# Fitting a nanobody to the surface of THEM4

This site on the acyl-coenzyme A thioesterase THEM4, from Actinomycetota, poses a mixed chemical problem. Nonpolar patches on helices and strands lie beside charged side chains, and a binder must cover the former while accommodating the latter. All structures and outcomes here are computed, not measured, and real binding may differ.

Target sequence: MKVAADGTIPEHHPNCLGCGSQNPAGMGLRLRVDGDLLRGTITFDRRHEGAPGIVHGGAVATVLDDSLGSLLIVLGTPAVTANLNVSFRAPALLERPMQIEAWAVGRDGRKLHLHGRLLDNETVIAEAQALFLIVDVTHFESGGHALLPGWEDWSPASDPSPDA

Starting nanobody sequence: QVQLVESGGGVVQPGRSLRLSCAASGFFFNLGLVGWYRQAPGKQRELVASIYALSGSTNYADSVKGRFTISRDNSKNTMYLQMNSLKPEDTAVYYCAKKDRTYSGSTKDYWGQGTQVTVSS

Structure prediction before any mutation:
Amino acid sequence: MKVAADGTIPEHHPNCLGCGSQNPAGMGLRLRVDGDLLRGTITFDRRHEGAPGIVHGGAVATVLDDSLGSLLIVLGTPAVTANLNVSFRAPALLERPMQIEAWAVGRDGRKLHLHGRLLDNETVIAEAQALFLIVDVTHFESGGHALLPGWEDWSPASDPSPDA
Amino acid sequence: QVQLVESGGGVVQPGRSLRLSCAASGFFFNLGLVGWYRQAPGKQRELVASIYALSGSTNYADSVKGRFTISRDNSKNTMYLQMNSLKPEDTAVYYCAKKDRTYSGSTKDYWGQGTQVTVSS
């Protein structure tokens, strides 16, 4: 899997709950690299409703987790979620274009420390602190399927373009 | 624990090339903002070249554009500065640096000890 030349992050898998284009329950998360972080816009609809007019907390958590997982594509580092700590700061409203941001905080051996947040304009709706554990790519065969096309090669985004 | 160690400096004639290396421990150069800075005697430290790890976007000082190239080898956890067509005004101590985001979104800076580059006939 590789970041596109314009910074766009490919979907993990067509049926991914967060970013998959072919999942009827999919949230349509689309991210791009912007400097040292990932950015995107997401708008939730009634499929993601919790309380009336409010996005289900699990849908918010899904988008945050998927955004953090997208950093792995750019970092070139296959890893799995070990801990996801989500703090909900304000209600996420349906039908509002919201912004998502994700970045890497640090690495310690196999441990990746990642952070993400969901914003409605300037208001922080939710944020996540996460621990990911770096694994061999063959870990993803544990579900009894061959690796997805492109998952064999987790090349980092960057050989530098002089003017990119 | 982040440690940065530069190497590859030396004395060379004008027009020649050098390749600086920065080896890192405790992290990959695929995080944050990484780069090379230099400081000539009596001058302020200045940016030479940098790269955002995630985007791959680079920035070069005007005085080095077209002559210097920043690159990374993440498998060796090493950053490079290829310096071609060296001039006497490139004489300086060269530092590698890394700027990481914290959980709050602010940055923390890490610096190497520097390597001397002297361009003279």

Residues are numbered sequentially along each chain, not by an antibody scheme. Every mutation is in the binder, and each variant is built on and compared with the best design so far.

## CDR1 and CDR2 across the site

Binder Gly56 only grazes target Pro160. Does glycine 56 to alanine improve recognition of the target?

Prediction: No, recognition is about the same. The added methyl group meets target Ala157 to no evident benefit, and glycine stays.

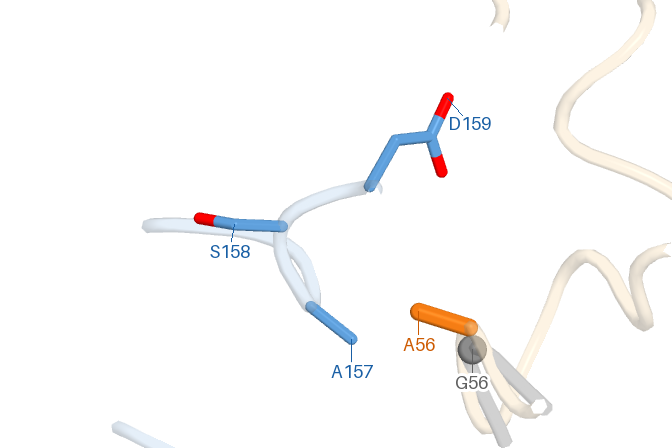
Glycine 56 to alanine near target Ala157, Ser158 and Asp159, with the old residue gray, the new one orange and the target blue. In every panel, a dashed line is a polar contact in that particular model; the description keeps to bonds found in a majority of the models.

Binder Asn30 rests against target Leu75 and hydrogen-bonds to its backbone. Is asparagine 30 to aspartate a downgrade?

Prediction: No, an upgrade, and it is carried forward. Asp30 forms a salt bridge with target Arg107, the binder shifts, and its Ser55 leaves target Val33. The charge pair probably outweighs the lost hydrogen bond.

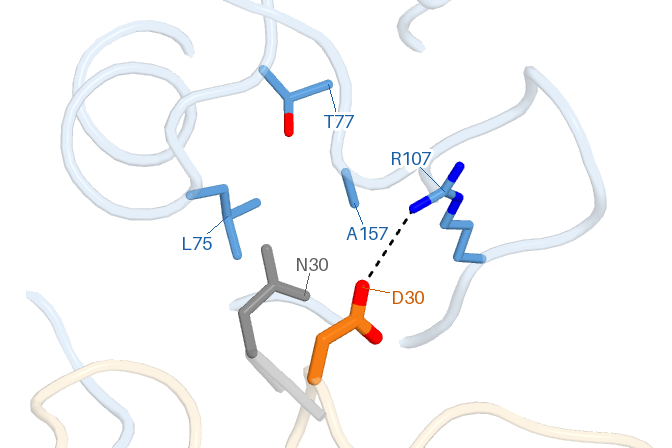
Asparagine 30 to aspartate, with target Leu75 and Arg107.

Binder Phe28 brushes target Arg107, while binder Leu31 lies against target Ala104, Gly106 and Arg107. Are phenylalanine 28 to threonine and leucine 31 to phenylalanine together likely to make the binder stickier?

Prediction: Yes, likely stickier, and both are kept. Thr28 remains peripheral, Phe31 covers target Ala104, Val105 and Gly106, and binder Arg72 gains a salt bridge with target Asp159. A flat ring may suit this strand, but this variant cannot separate the two mutations.

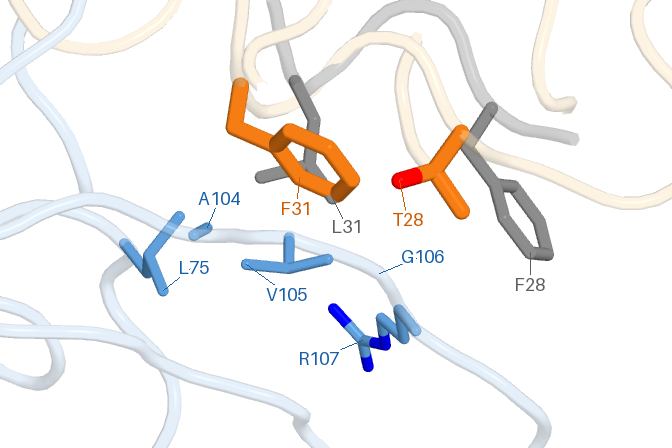
Phenylalanine 28 to threonine and leucine 31 to phenylalanine, beside target Ala104 through Arg107.

Binder Leu54 nestles among target Asp36, Leu37, Val74 and Leu75. Does the leucine 54 to asparagine version bind better?

Prediction: No, binding declines sharply, and leucine stays. The binder cannot be placed reliably, so its new contacts are unknown. A polar amide presumably suits this largely nonpolar patch poorly.

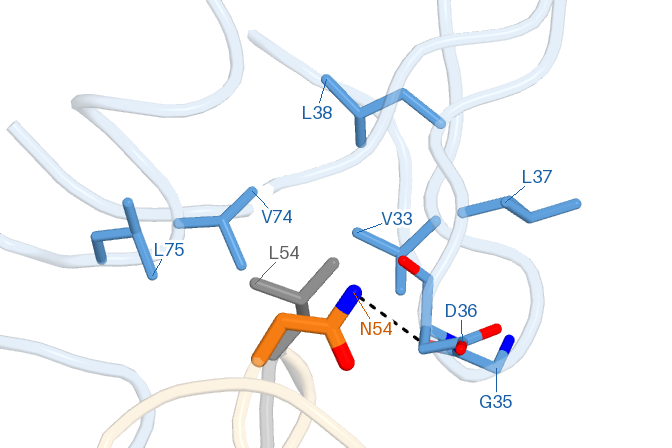
Leucine 54 to asparagine, with target Asp36, Leu37, Val74 and Leu75.

Binder Ile51 touches target Asp159. What happens to binding with isoleucine 51 to methionine?

Prediction: Binding probably improves, and methionine is carried forward. It touches the same aspartate, so the contacts do not explain the gain.

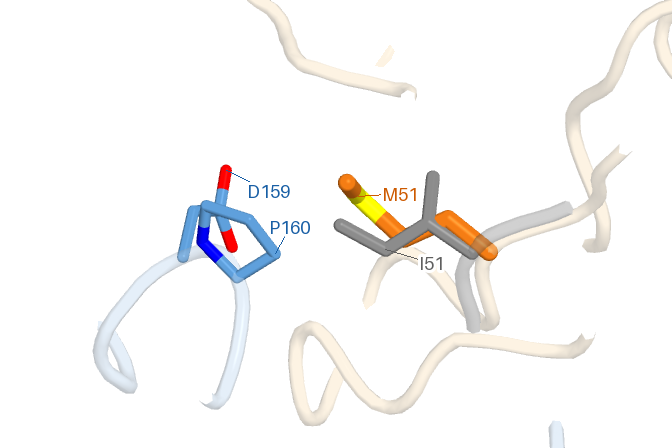
Isoleucine 51 to methionine, near target Asp159 and Pro160.

## The target's Asp36 loop and Val105 strand

Binder Phe31 covers target Ala104 through Gly106, and binder Tyr52 lies over target Gly35 and Asp36. Do phenylalanine 31 to leucine and tyrosine 52 to glutamate together improve recognition?

Prediction: No, recognition worsens greatly, and neither is kept. Leu31 trades target Val105 for Leu75, and Glu52 reaches only target Gly35. Either mutation could be responsible.

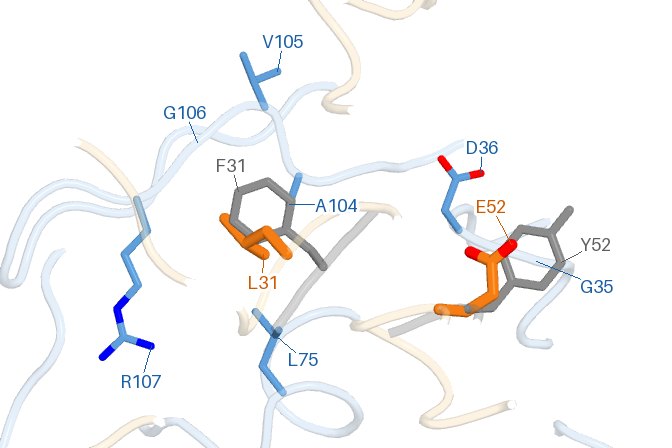
Phenylalanine 31 to leucine and tyrosine 52 to glutamate, with target Gly35, Asp36, Leu75 and Val105.

Binder Tyr52 thus still spans target Gly35 and Asp36. Should tyrosine 52 to lysine be considered a downgrade?

Prediction: Yes, a downgrade, and it is dropped. Lysine touches target Gly35 but, despite its charge, does not pair with Asp36. Binder Ser55 gains hydrogen bonds to the Gly35 backbone and binder Phe31 reaches target Leu75, apparently without making up for the ring.

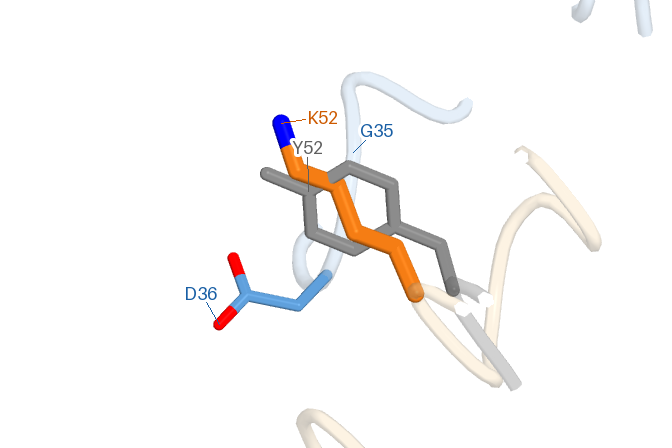
Tyrosine 52 to lysine, beside target Gly35 and Asp36.

At the same contact with target Gly35 and Asp36, is tyrosine 52 to glutamate alone likely to make the binder stickier?

Prediction: No, likely less sticky, so tyrosine stays. Only the Gly35 contact survives. Repulsion from Asp36 may contribute, but since both charges fare worse, lost coverage of the loop is the simpler explanation.

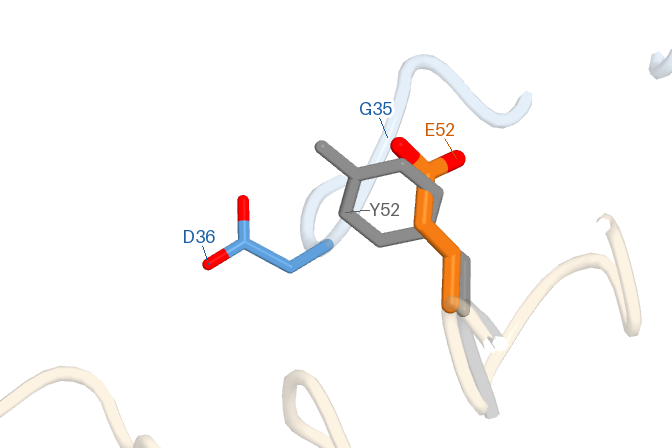
Tyrosine 52 to glutamate, beside target Gly35 and Asp36.

Binder Phe31 lies along target Ala104, Val105 and Gly106. Does phenylalanine 31 to isoleucine improve on the best design so far?

Prediction: No, binding declines, and the mutation is dropped. Ile31 touches target Arg107 instead of Val105, and binder Asp30 loses a contact it has by now made with target Leu75. A branched side chain may cover the strand less well.

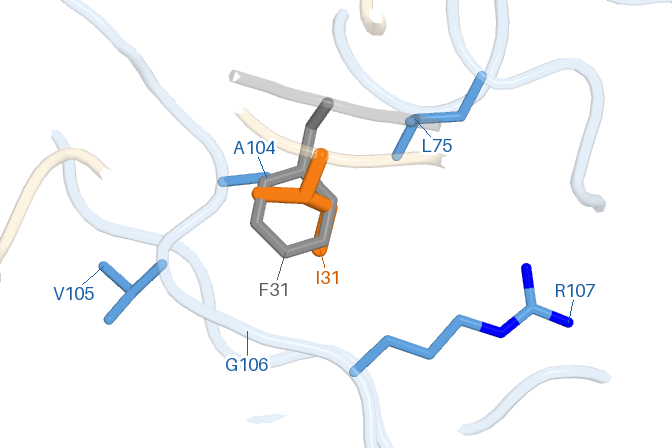
Phenylalanine 31 to isoleucine, with target Leu75 and Ala104 through Arg107.

Against those same three strand residues, what happens with phenylalanine 31 to leucine alone?

Prediction: Binding probably deteriorates severely, so phenylalanine stays. Leu31 keeps target Ala104 and Gly106 but misses Val105, and binder Asp30 again leaves target Leu75. This single reversal suggests that the ring matters in the earlier paired gain.

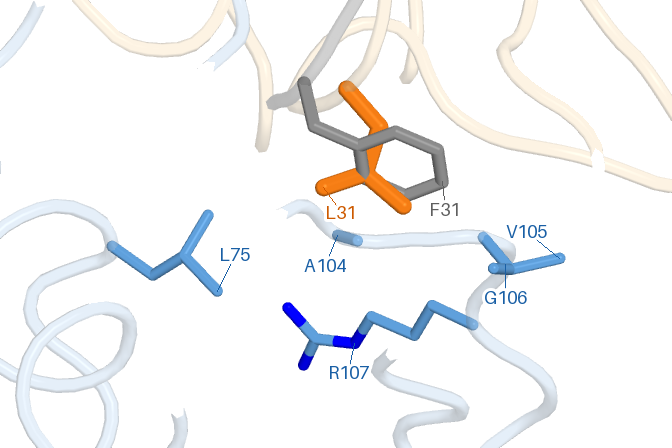
Phenylalanine 31 to leucine, with target Leu75 and Ala104 through Arg107.

## CDR3 and the neighboring CDR2 contacts

Binder Arg101 forms a salt bridge with target Asp36 and leans on target Leu37 and Trp103. Does arginine 101 to tyrosine improve recognition?

Prediction: No, recognition worsens greatly, and arginine stays. Tyrosine touches all three residues but cannot supply the charge, which is probably the main cost. Binder Met51 also leaves target Asp159, and new hydrogen bonds from binder Gly32 and Ser55 do not compensate.

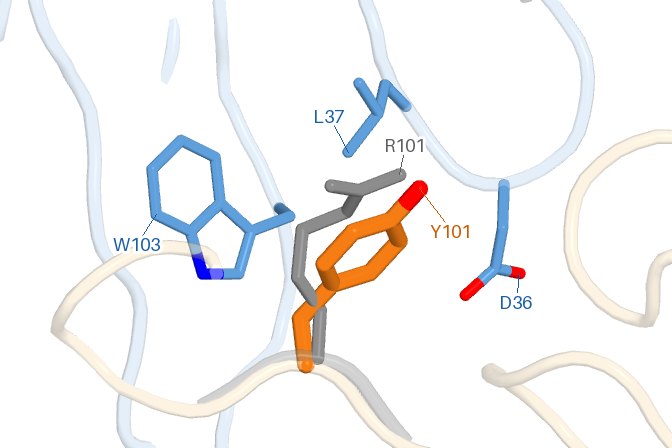
Arginine 101 to tyrosine, with target Asp36, Leu37 and Trp103.

Binder Tyr103 contacts target Val105, His115 and Gln129, with a backbone hydrogen bond to His115. Is tyrosine 103 to threonine a downgrade?

Prediction: No, essentially a lateral move, and tyrosine is retained. Thr103 merely rests against His115, which suggests that the other contacts add little.

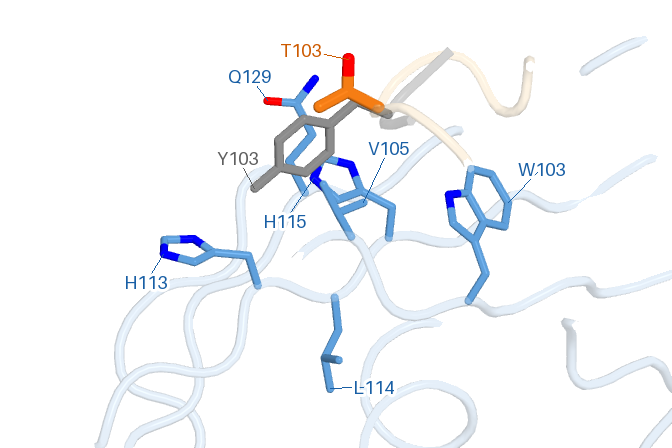
Tyrosine 103 to threonine, near target Val105, His115 and Gln129.

Binder Tyr52 covers target Gly35 and Asp36. Is tyrosine 52 to valine likely to make the binder stickier?

Prediction: No, likely less sticky, and it is not kept. Valine reaches only Gly35, and binder Met51 loses target Asp159. An uncharged replacement also falls short, again pointing to the ring's breadth.

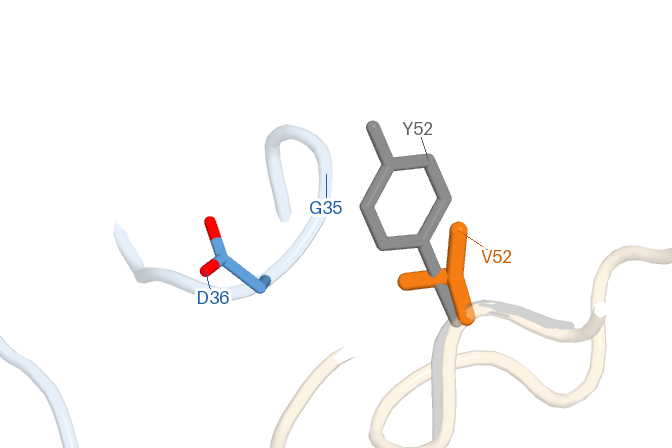
Tyrosine 52 to valine, beside target Gly35 and Asp36.

Binder Tyr52 meets target Gly35 and Asp36, while binder Tyr103 meets target Val105, His115 and Gln129. Does combining tyrosine 52 to glutamate with tyrosine 103 to proline give better binding?

Prediction: No, binding declines, and both tyrosines stay. Glu52 keeps only Gly35, and Pro103 keeps only His115, without the hydrogen bond. Binder Arg101 nears the like-charged target Arg39, and binder Met51 leaves target Asp159. Glutamate alone gives a similar predicted decline, so proline's share is unclear.

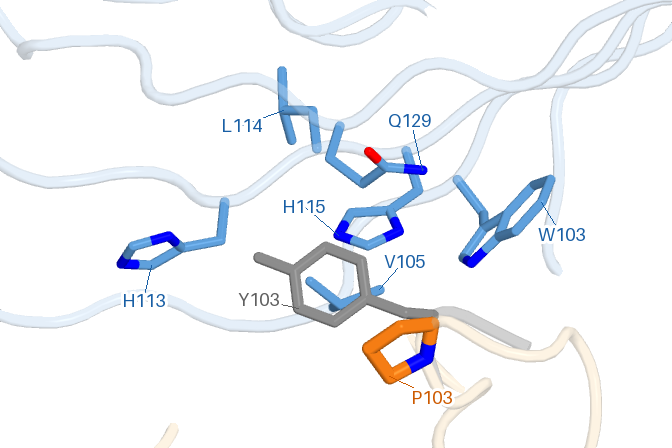
Tyrosine 103 to proline, near target Val105, His115 and Gln129.

## CDR1 beside target Arg107

Binder Asp30 touches target Leu75 and pairs with target Arg107. What happens to binding with aspartate 30 to glycine?

Prediction: Binding probably deteriorates severely, and aspartate stays. Gly30 makes no lasting contact, while binder Phe31 gains target Leu75 and binder Met51 loses target Asp159. Removing both charge and packing likely explains the drop.

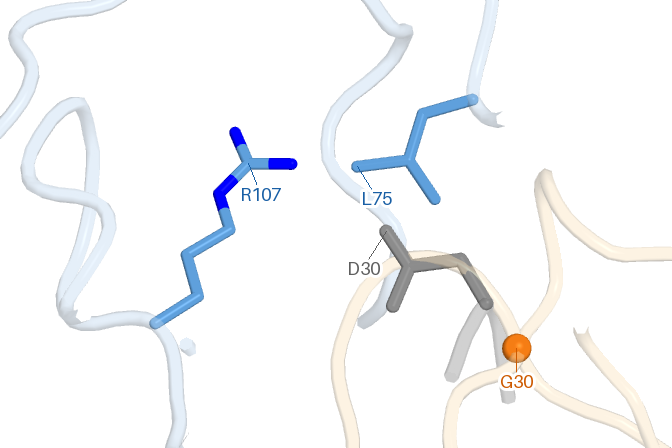
Aspartate 30 to glycine, with target Leu75 and Arg107.

With binder Asp30 still against target Leu75 and Arg107, is aspartate 30 to tyrosine a downgrade?

Prediction: Yes, a downgrade, and it is dropped. The ring lies against Arg107 without a salt bridge. That remaining contact may be why tyrosine costs less than glycine.

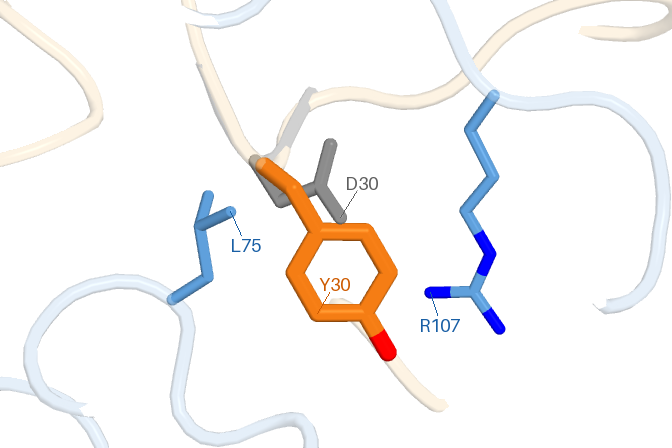
Aspartate 30 to tyrosine, with target Leu75 and Arg107.

## The whole interface

The best design overall carries phenylalanine 28 to threonine, asparagine 30 to aspartate, leucine 31 to phenylalanine and isoleucine 51 to methionine. It is predicted to bind far better than the start, with moderate confidence in the modelled interface.

Final sequence: QVQLVESGGGVVQPGRSLRLSCAASGFTFDFGLVGWYRQAPGKQRELVASMYALSGSTNYADSVKGRFTISRDNSKNTMYLQMNSLKPEDTAVYYCAKKDRTYSGSTKDYWGQGTQVTVSS

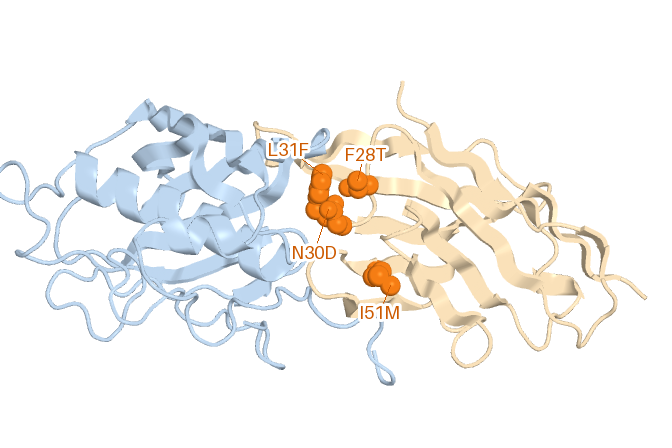
The final complex, with the target pale blue, the binder pale orange and side chains that differ from the start as orange spheres.

The predictions favor two matched charges: binder Asp30 against target Arg107, and binder Arg101 against target Asp36. They also favor broad rings, with binder Phe31 over target Ala104 through Gly106 and binder Tyr52 over target Gly35 and Asp36. Nonpolar Leu54 on the binder suits the patch around target Leu37 and Val74. Methionine is preferred to isoleucine at binder position 51 for unclear reasons, while position 103 tolerates threonine.

The predictions disfavor removing either charge, replacing those two rings with aliphatic or charged side chains, and putting a polar amide at position 54.